The most distinctive residue at this site is a tryptophan in a surface loop, right beside the Cys-Gly-Pro-Cys motif that carries out the redox chemistry of the target, thioredoxin. A binder here has to deal with that broad aromatic side chain, with the proline of the motif, and with a nearby run of backbone that can pair with an incoming strand.

Target, thioredoxin: MIKYLKNEEDFLDLTAKGCVLVDFFAEWCGPCKIMGEILETVDADILKVNTDEFPNLAQKFGVMSIPTLILFKDGSETNKMIGLQSKEEILNFINK

Starting design, a 64-residue minibinder: GFWFVAIIPEEQQENFEEIAEEIYREYLRNNGRSSRRFRYSSQPIRRRGNIYYYTVFFEDDDDQ

Predicted starting complex, target first:
């Protein structure tokens, strides 16, 4: 299920439980648009964070490029995946 | 190839090449690939205040 972050204060609650894949993106970003299409085919809980709307969150997590995927497990950041990647690479990332 | 948009603060503009290459090396490590001869292209595409955005594309010689 894909959700879009609407308010910065919701981030902690939306990532607090289970496995949540966070996608940092921008609407004008070419590789981000392709990543977004791939993520629609991925069976996972996905939270999309627009870096234009939430630059402070991007900075807090050290996001220096987009798209960037960060996997959260029970509220803890585990790992990052940088740039446009294949569906297979994304699925492997989620299941590590 | 490997495609991304780099987010570069104004004070880091002179370090762009090092930053882009570090991102590519991390991608290679995460995918179990060794460093090879590569080329990349980059183009500034956007500016918001003191933040500059570059589209970046890396390719190995084998991708050609």
């Amino acid at each position: 299920m894909i959700k879009y972050l609407k308010n910065e204060e919701d981030f902690l609650d939306l990532t607090a439980k289970g496995c949540v894949l966070v996608d940092f993106f921008a609407e004008w970003c070419g590789p981000c648009k392709i990543m977004g299409e791939i993520l629609e085919t991925v069976d996972a809980d996905i939270l999309k964070v627009n870096t234009d709307e939430f630059p402070n969150l991007a900075q807090k997590f050290g996001v220096m490029s987009i798209p960037t995927l960060i996997l959260f497990k029970d509220g803890s950041e585990t790992n990052k995946m940088i740039g446009l990647q294949s569906k297979e690479e994304i699925l492997n990332f989620i299941n590590k | 190839g490997f495609w991304f948009v780099a987010i570069i603060p104004e004070e880091q503009q002179e370090n762009f090449e090092e930053i882009a290459e570090e991102i590519y090396r991390e991608y290679l490590r995460n995918n179990g690939r060794s460093s090879r001869r590569f080329r990349y292209s980059s183009q500034p595409i956007r500016r918001r205040g003191n933040i500059y955005y570059y589209t970046v594309f890396f390719e190995d010689d084998d991708d050609q």

All structures and all binding outcomes described here are computed, not measured.

In the starting model, the binder's first strand lies along the target. Binder Trp3, Val5 and Ile7 make backbone hydrogen bonds with target Leu84, Ile66 and Met64. Trp3 also covers target Pro31 and Ile34, while Val5 reaches target Trp28. The binder's helix faces target Ile82 and Gln85. Its second and third strands bring Ile45, Arg46 and Tyr53 against target Trp28, and Arg48 forms a salt bridge with target Asp52. This design is the first current lead.

## Variant 1: positions 13 and 31

This variant puts leucine in place of Gln13 and glutamine in place of Asn31. Gln13, in a binder loop, touches nothing on the target. Asn31, on the helix, lightly meets target Gln85 and Glu89. The pair is expected to leave affinity about where it was, so the current lead stays. Leu13 still touches nothing, while Gln31 forms a hydrogen bond to target Glu89. That extra bond probably adds little at such an exposed, polar spot.

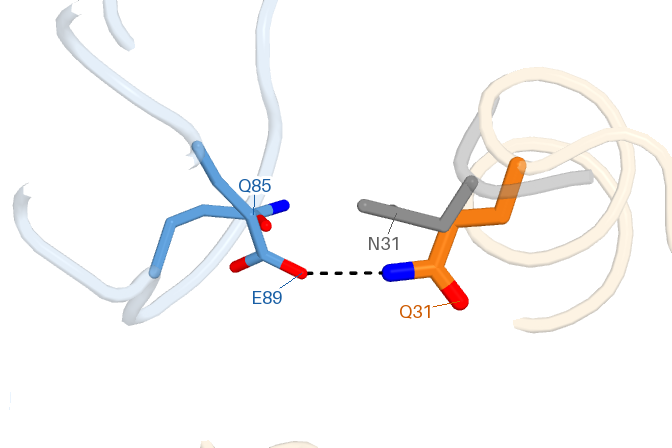
Glutamine in place of binder Asn31, near target Gln85 and Glu89, with the old side chain in gray, the new one in orange and the target's residues in blue. The close-ups each come from a single predicted structure, whose polar contacts are dashed; a bond that most other predictions lack is treated as absent in the text.

## Variant 2: positions 26 and 53

Here isoleucine replaces Glu26 and phenylalanine replaces Tyr53. Glu26, on the helix, rests against target Ile82; Tyr53, on the third strand, lies against target Trp28. By the model, the variant is about as likely to bind as before, and neither mutation is kept. Both new side chains hold the same neighbors, though binder Arg48 loses its packing with target Asp52. Phenylalanine keeps the aromatic ring, which likely explains why the Trp28 contact survives.

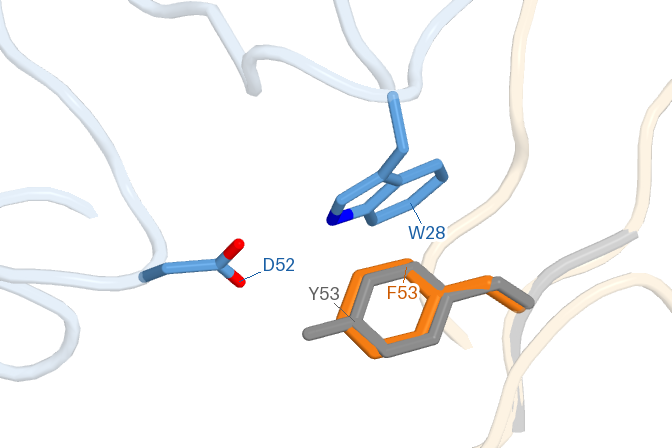
Phenylalanine in place of binder Tyr53, near target Trp28 and Asp52.

## Variant 3: position 45

Valine in place of Ile45 trims a second-strand side chain that sits against target Trp28. Predicted binding is essentially unchanged, and the current lead stands. Val45 only grazes Trp28. It is one carbon shorter, and the other binder residues around Trp28 may make up for the difference.

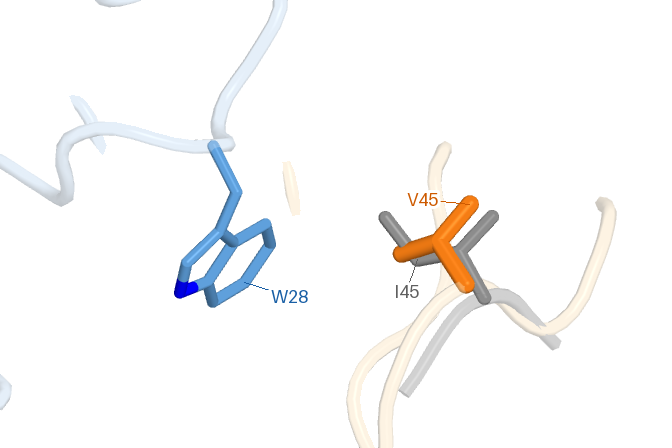
Valine in place of binder Ile45, near target Trp28.

## Variant 4: positions 6 and 46

Two glutamates enter together, in place of Ala6 and Arg46. Ala6, on the first strand, lightly touches target Met64 and Ser65. Arg46, on the second, lies against target Trp28. This variant is expected to reduce affinity, so both mutations are dropped. Glu6 keeps the light contact, but Glu46 keeps only a slight one with Trp28, and binder Arg48 loses packing with target Asp52. The added negative charge may be part of the problem, although the pair cannot say which glutamate matters more.

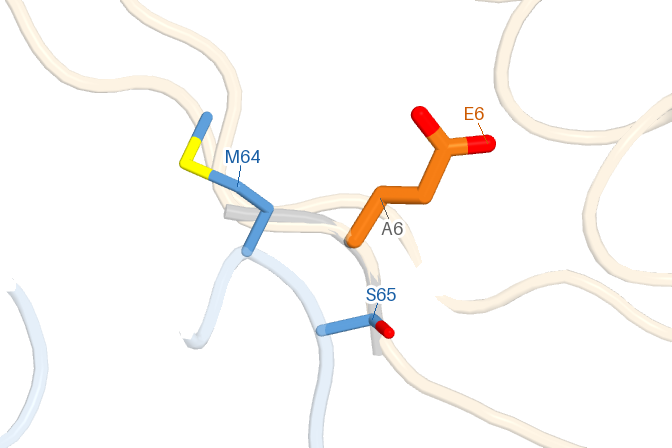
Glutamate in place of binder Ala6, near target Met64 and Ser65.

## Variant 5: position 31 again

Glycine in place of Asn31 tests the same helix position by removing its side chain, which lightly meets target Gln85 and Glu89. The mutation is expected to hurt, and Asn31 stays. Gly31 reaches nothing on the target. Losing a polar side chain beside polar neighbors is a plausible reason, and glycine also tends to loosen a helix.

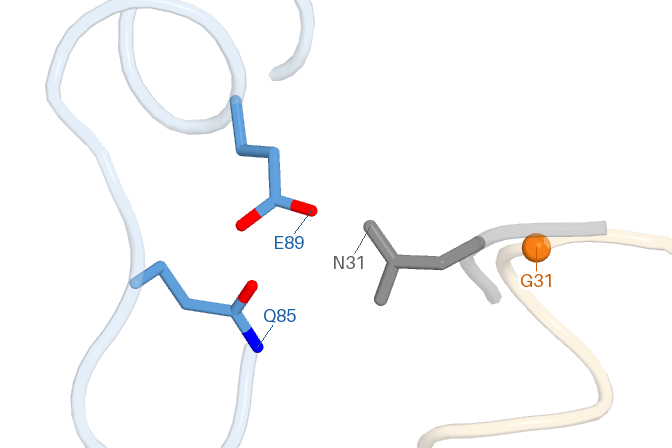
Glycine in place of binder Asn31, near target Gln85 and Glu89.

## Variant 6: positions 46 and 53

Methionine replaces Arg46 and tryptophan replaces Tyr53; both original residues lie against target Trp28. The model predicts weaker binding, and the current lead is unchanged. The new side chains do not lack contacts: Met46 stays on Trp28, and Trp53 adds target Thr51, Asp52 and Ile66. Elsewhere, however, binder Trp3 loses its backbone hydrogen bond with target Leu84 and its contact with Ile34, and Val5 loses Pro31. The bulk of Trp53 may push the first strand out of place, though Met46 cannot be ruled out as a cause.

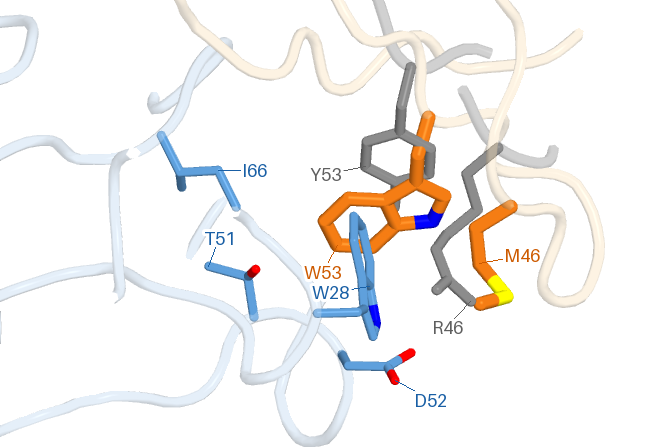
Tryptophan in place of binder Tyr53 and methionine in place of Arg46, near target Trp28, Thr51, Asp52 and Ile66.

## Variant 7: position 6 alone

Leucine in place of Ala6 enlarges a small first-strand residue that lightly touches target Met64 and Ser65. This variant is less likely to bind, by the model, and Ala6 is retained. Leu6 gains no more contact than alanine had. Binder Asn30 picks up target Met81 and Ile82, but Phe2 loses Ile82 and Gly83, and Trp3 loses Ile34. The larger side chain probably finds no room of its own and disturbs its neighbors.

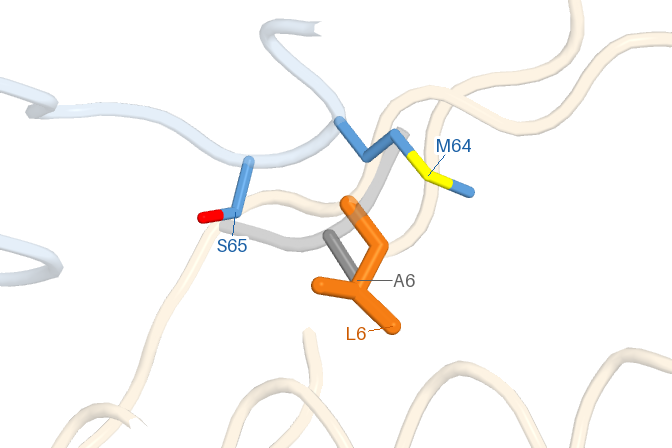
Leucine in place of binder Ala6, near target Met64 and Ser65.

## Variant 8: position 4

Asparagine in place of Phe4 puts a polar side chain on the first strand, where phenylalanine lightly touches target Pro31, Ser65, Ile66 and Gly83. The mutation is expected to reduce affinity greatly, and it is not carried forward. Asn4 does form a hydrogen bond to target Ser65. Meanwhile binder Trp3 loses its backbone hydrogen bond with Leu84, Tyr27 loses Gln85 and Ile45 loses Trp28. One new polar contact seems a poor trade for a hydrophobic side chain here.

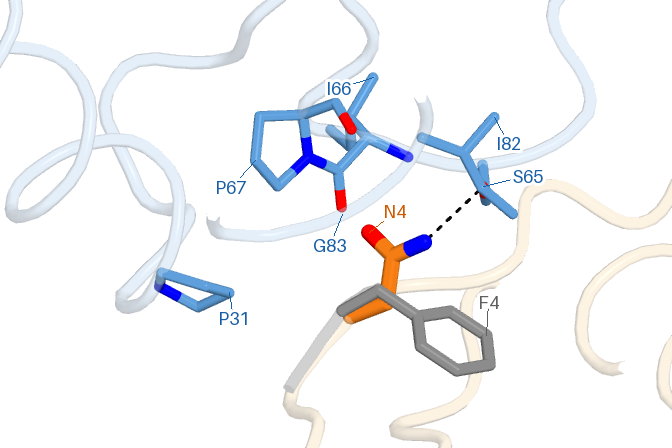
Asparagine in place of binder Phe4, near target Pro31, Ser65, Ile66, Pro67, Ile82 and Gly83.

## Variant 9: positions 3 and 46

Phenylalanine replaces Trp3 and tyrosine replaces Arg46. Trp3 covers target Gly30, Pro31, Ile34 and Leu84 and shares a backbone hydrogen bond with Leu84; Arg46 lies against Trp28. The pair is predicted to weaken binding sharply, so both originals stay. Tyr46 keeps Trp28 and adds Asp52, but Phe3 is left with a slight touch on Pro31. Phenylalanine's smaller ring likely covers too little, even if Tyr46 may share the blame.

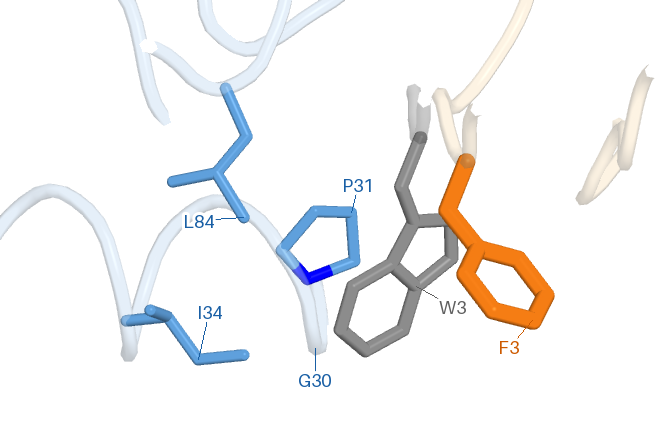
Phenylalanine in place of binder Trp3, near target Gly30, Pro31, Ile34 and Leu84.

## Variant 10: position 27

Alanine in place of Tyr27 shortens a helix residue that lies against target Gln85. It is expected to hurt, and the current lead holds. Ala27 sits against target Ile82 instead, while binder Phe2 loses both Ile82 and Gly83. Alanine gives up both the size and the polar group of tyrosine, and either could matter.

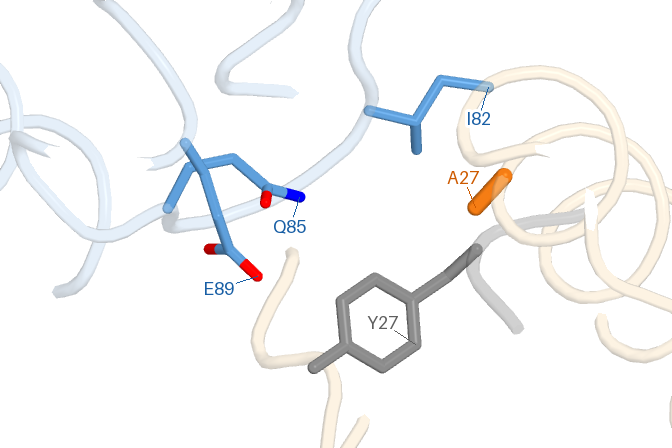
Alanine in place of binder Tyr27, near target Ile82, Gln85 and Glu89.

## Variant 11: positions 4 and 27

Valine takes the place of Phe4, which has light contacts with target Pro31, Ser65, Ile66 and Gly83, and leucine takes the place of Tyr27, which lies against Gln85. Together they are much less likely to bind, by the model, and neither is kept. Val4 settles on Ser65 and Leu27 on Ile82, while Phe2 loses Ile82 and Gly83 and Trp3 loses Ile34. Leucine has no polar group to offer where tyrosine had one, but this pair alone does not separate the two mutations.

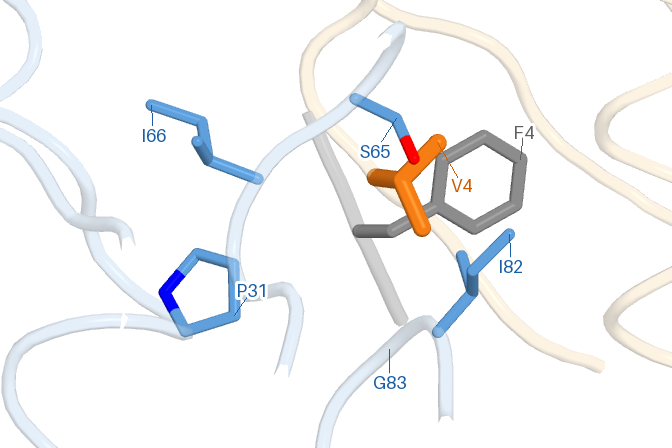
Valine in place of binder Phe4, near target Pro31, Ser65, Ile66, Ile82 and Gly83.

## Variant 12: positions 23 and 48

Tryptophan replaces Ile23, a helix residue in light contact with target Met64, Ser65 and Ile82. Valine replaces Arg48, whose side chain forms a salt bridge with target Asp52 and a hydrogen bond to its backbone. No real change in affinity is expected, and the current lead remains. Trp23 rests more fully on its three neighbors, while Val48 touches nothing. The larger aromatic surface may offset the lost charge pairing.

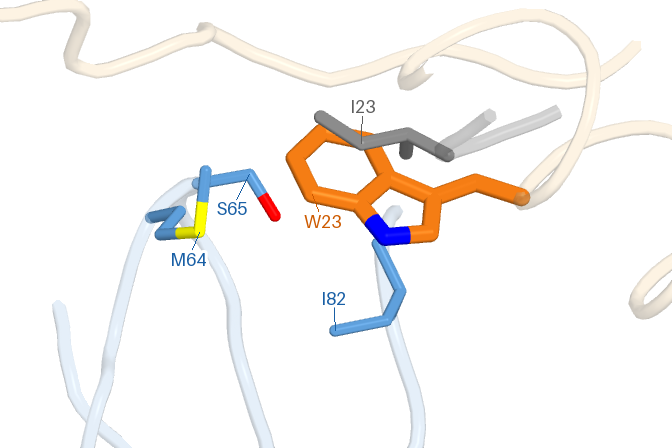
Tryptophan in place of binder Ile23, near target Met64, Ser65 and Ile82.

## Variant 13: position 4 alone

Valine in place of Phe4 now stands by itself, replacing the same light contacts with target Pro31, Ser65, Ile66 and Gly83. This mutation is expected to enhance affinity, and the design with Val4 becomes the current lead. Val4 rests on Ser65; binder Ile7 gains Ile66, and Ile19 and Glu22 gain Met64. Phe2 loses Ile82 and Gly83, and Trp3 loses Ile34. A compact hydrophobic side chain may simply fit better than a large ring. The comparison with variant 11 also suggests that Leu27 is what spoiled that pair.

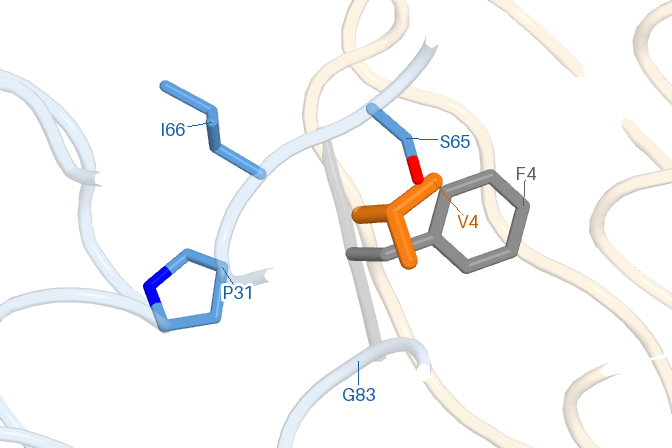
Valine in place of binder Phe4, near target Pro31, Ser65, Ile66 and Gly83.

## Variant 14: position 31 in the new lead

Glutamine in place of Asn31 returns, now alongside Val4. In this lead, Asn31 has a hydrogen bond to target Gln85. The variant is predicted to weaken binding, so Asn31 stays. Gln31 bonds to Glu89 instead, and binder Ile23 loses Met64. Since one hydrogen bond replaces another, the longer side chain brings no clear gain to pay for that loss.

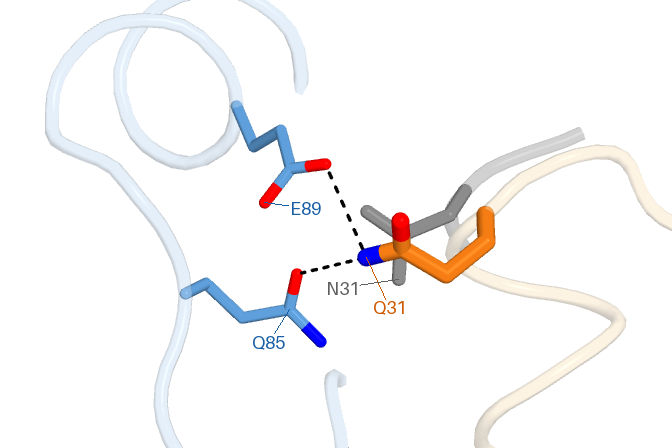
Glutamine in place of binder Asn31, near target Gln85 and Glu89.

## Variant 15: positions 2 and 27

Leucine replaces Phe2, which in this lead has no lasting contact with the target, and glutamine replaces Tyr27, which sits against target Ile82. Together they are expected to help, and the design with Leu2, Val4 and Gln27 becomes the current lead. Leu2 covers Ile82 and Gly83, and Gln27 stays on Ile82. Binder Trp3 gains Ile34, Leu84 and a backbone hydrogen bond with Leu84, whereas Ile19 loses Met64 and Asn30 loses Met81 and Ile82. A smaller hydrophobic residue at position 2 may fit more easily, but the two mutations are not separated.

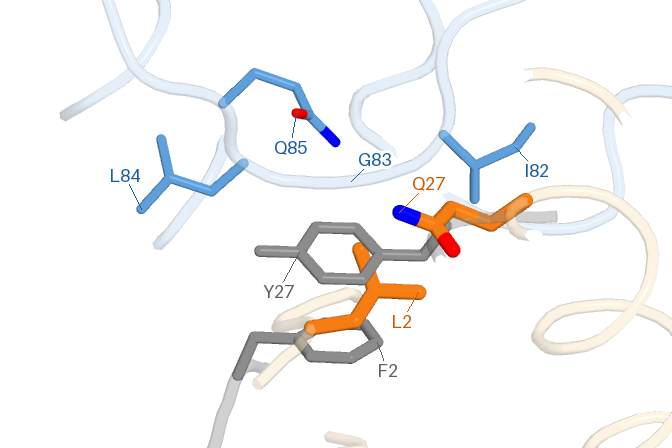
Glutamine in place of binder Tyr27 and leucine in place of Phe2, near target Ile82, Gly83, Leu84 and Gln85.

## Variant 16: position 25

Glutamate in place of Arg25 reverses the charge of a helix residue that touches nothing on the target. Even so, it is expected to reduce affinity greatly, and Arg25 stays. Glu25 has no target contact either. Binder Glu26 gains Lys80, and Ile45 loses Trp28. These contacts do not explain so large a drop.

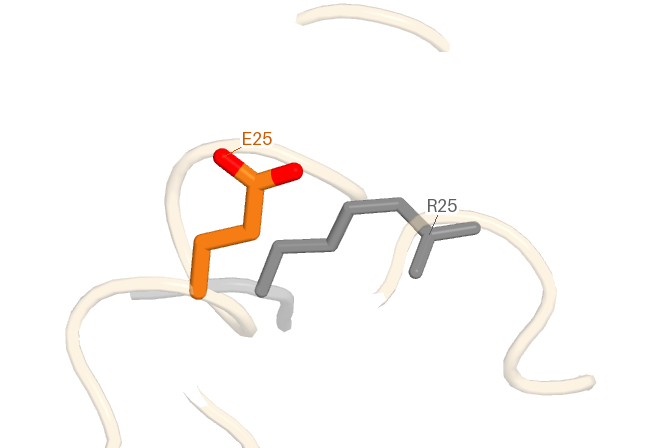
Glutamate in place of binder Arg25, with no target residue close enough to be drawn.

## Variant 17: position 30

Isoleucine in place of Asn30 changes a helix residue whose side chain hydrogen-bonds to the backbone of target Lys80 and rests against that residue. The model predicts much weaker binding, and the mutation is rejected. Ile30 still rests against Lys80, but its side chain cannot form a hydrogen bond, which is the likely cost.

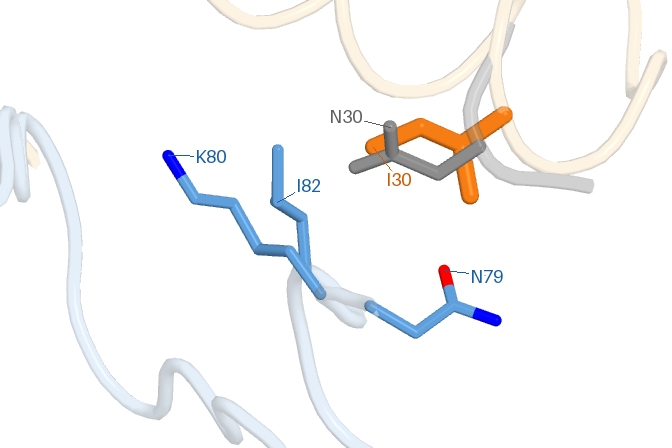
Isoleucine in place of binder Asn30, near target Asn79, Lys80 and Ile82.

## Variant 18: position 27 in the new lead

Methionine in place of Gln27 trades a polar side chain for a hydrophobic one of similar length; Gln27 sits against target Ile82. The variant is far less likely to bind, by the model, and Gln27 remains. Met27 only brushes Ile82, binder Asn30 loses its packing with Lys80, and Ile45 loses Trp28. Losing the polar group is a reasonable suspect, since alanine and leucine lacked one too.

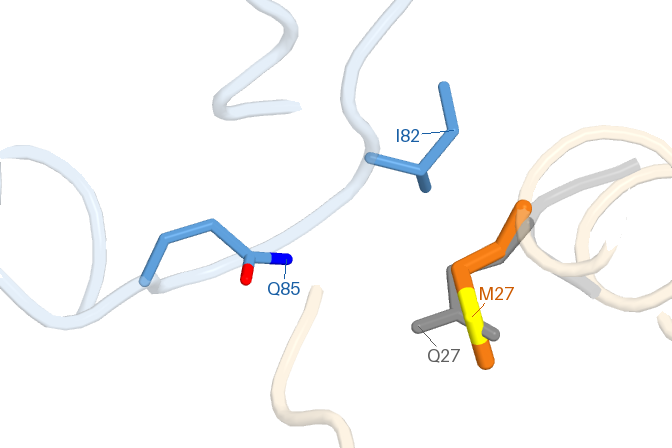
Methionine in place of binder Gln27, near target Ile82 and Gln85.

## Variant 19: positions 6 and 53

Glutamate replaces Ala6, which lightly touches target Met64 and Ser65, and proline replaces Tyr53, which lies against Trp28. The pair is expected to hurt badly, and the current lead is kept. The model cannot place either new side chain reliably, so there are no contacts to interpret. Proline has no backbone NH to offer a strand and no aromatic ring for Trp28, which may contribute.

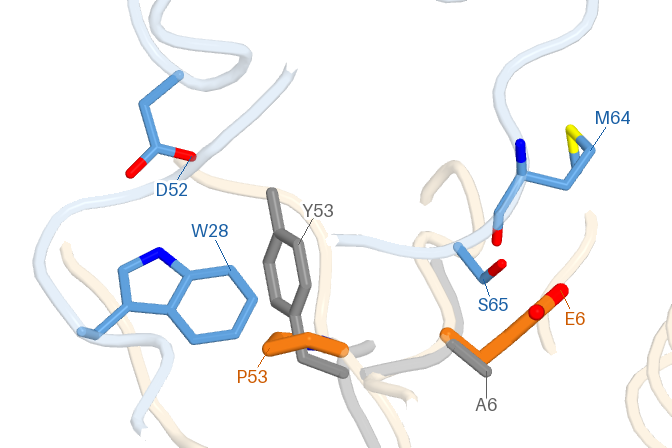
Proline in place of binder Tyr53 and glutamate in place of Ala6, near target Trp28, Asp52, Met64 and Ser65.

## What this target wants from a binder

The best design overall carries leucine at position 2, valine at 4 and glutamine at 27, and it is predicted to bind much more strongly than the starting design.

Final design: GLWVVAIIPEEQQENFEEIAEEIYREQLRNNGRSSRRFRYSSQPIRRRGNIYYYTVFFEDDDDQ

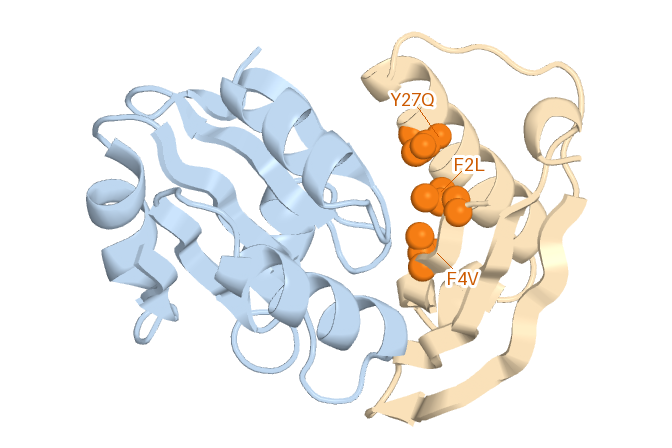
The whole final complex, with the target in pale blue, the binder in pale orange, and the side chains that differ from the start as orange spheres.

The predictions favor a first strand that pairs with the target's backbone and carries hydrophobic side chains of the right size. Trp3 covers target Pro31, Ile34 and Leu84, and exchanging it for phenylalanine goes badly, though in company with another mutation. Position 4 favors compact valine over phenylalanine, and asparagine should be avoided. Leucine at position 2 reaches Ile82 and Gly83, but its benefit is tied to Gln27. Position 6 is best left as small alanine: leucine hurts alone, and glutamate appears only in losing pairs.

On the helix, polar side chains matter at the edge of the site. Asn30 should keep its hydrogen bond to the backbone of target Lys80, and Asn31 is favored over glycine and, in the later lead, over glutamine. Position 27 favors glutamine, while alanine and methionine hurt and leucine probably does. Arg25 is worth keeping, for reasons the contacts do not show.

Around target Trp28, the predictions favor keeping an aromatic residue at 53; phenylalanine is tolerated, while tryptophan and proline appear only in losing pairs. Arg46 is the safer choice, since each replacement fails in company. Valine is tolerated at 45. Arg48 pairs with target Asp52, yet losing it alongside Trp23 costs nothing clear, so its importance remains open.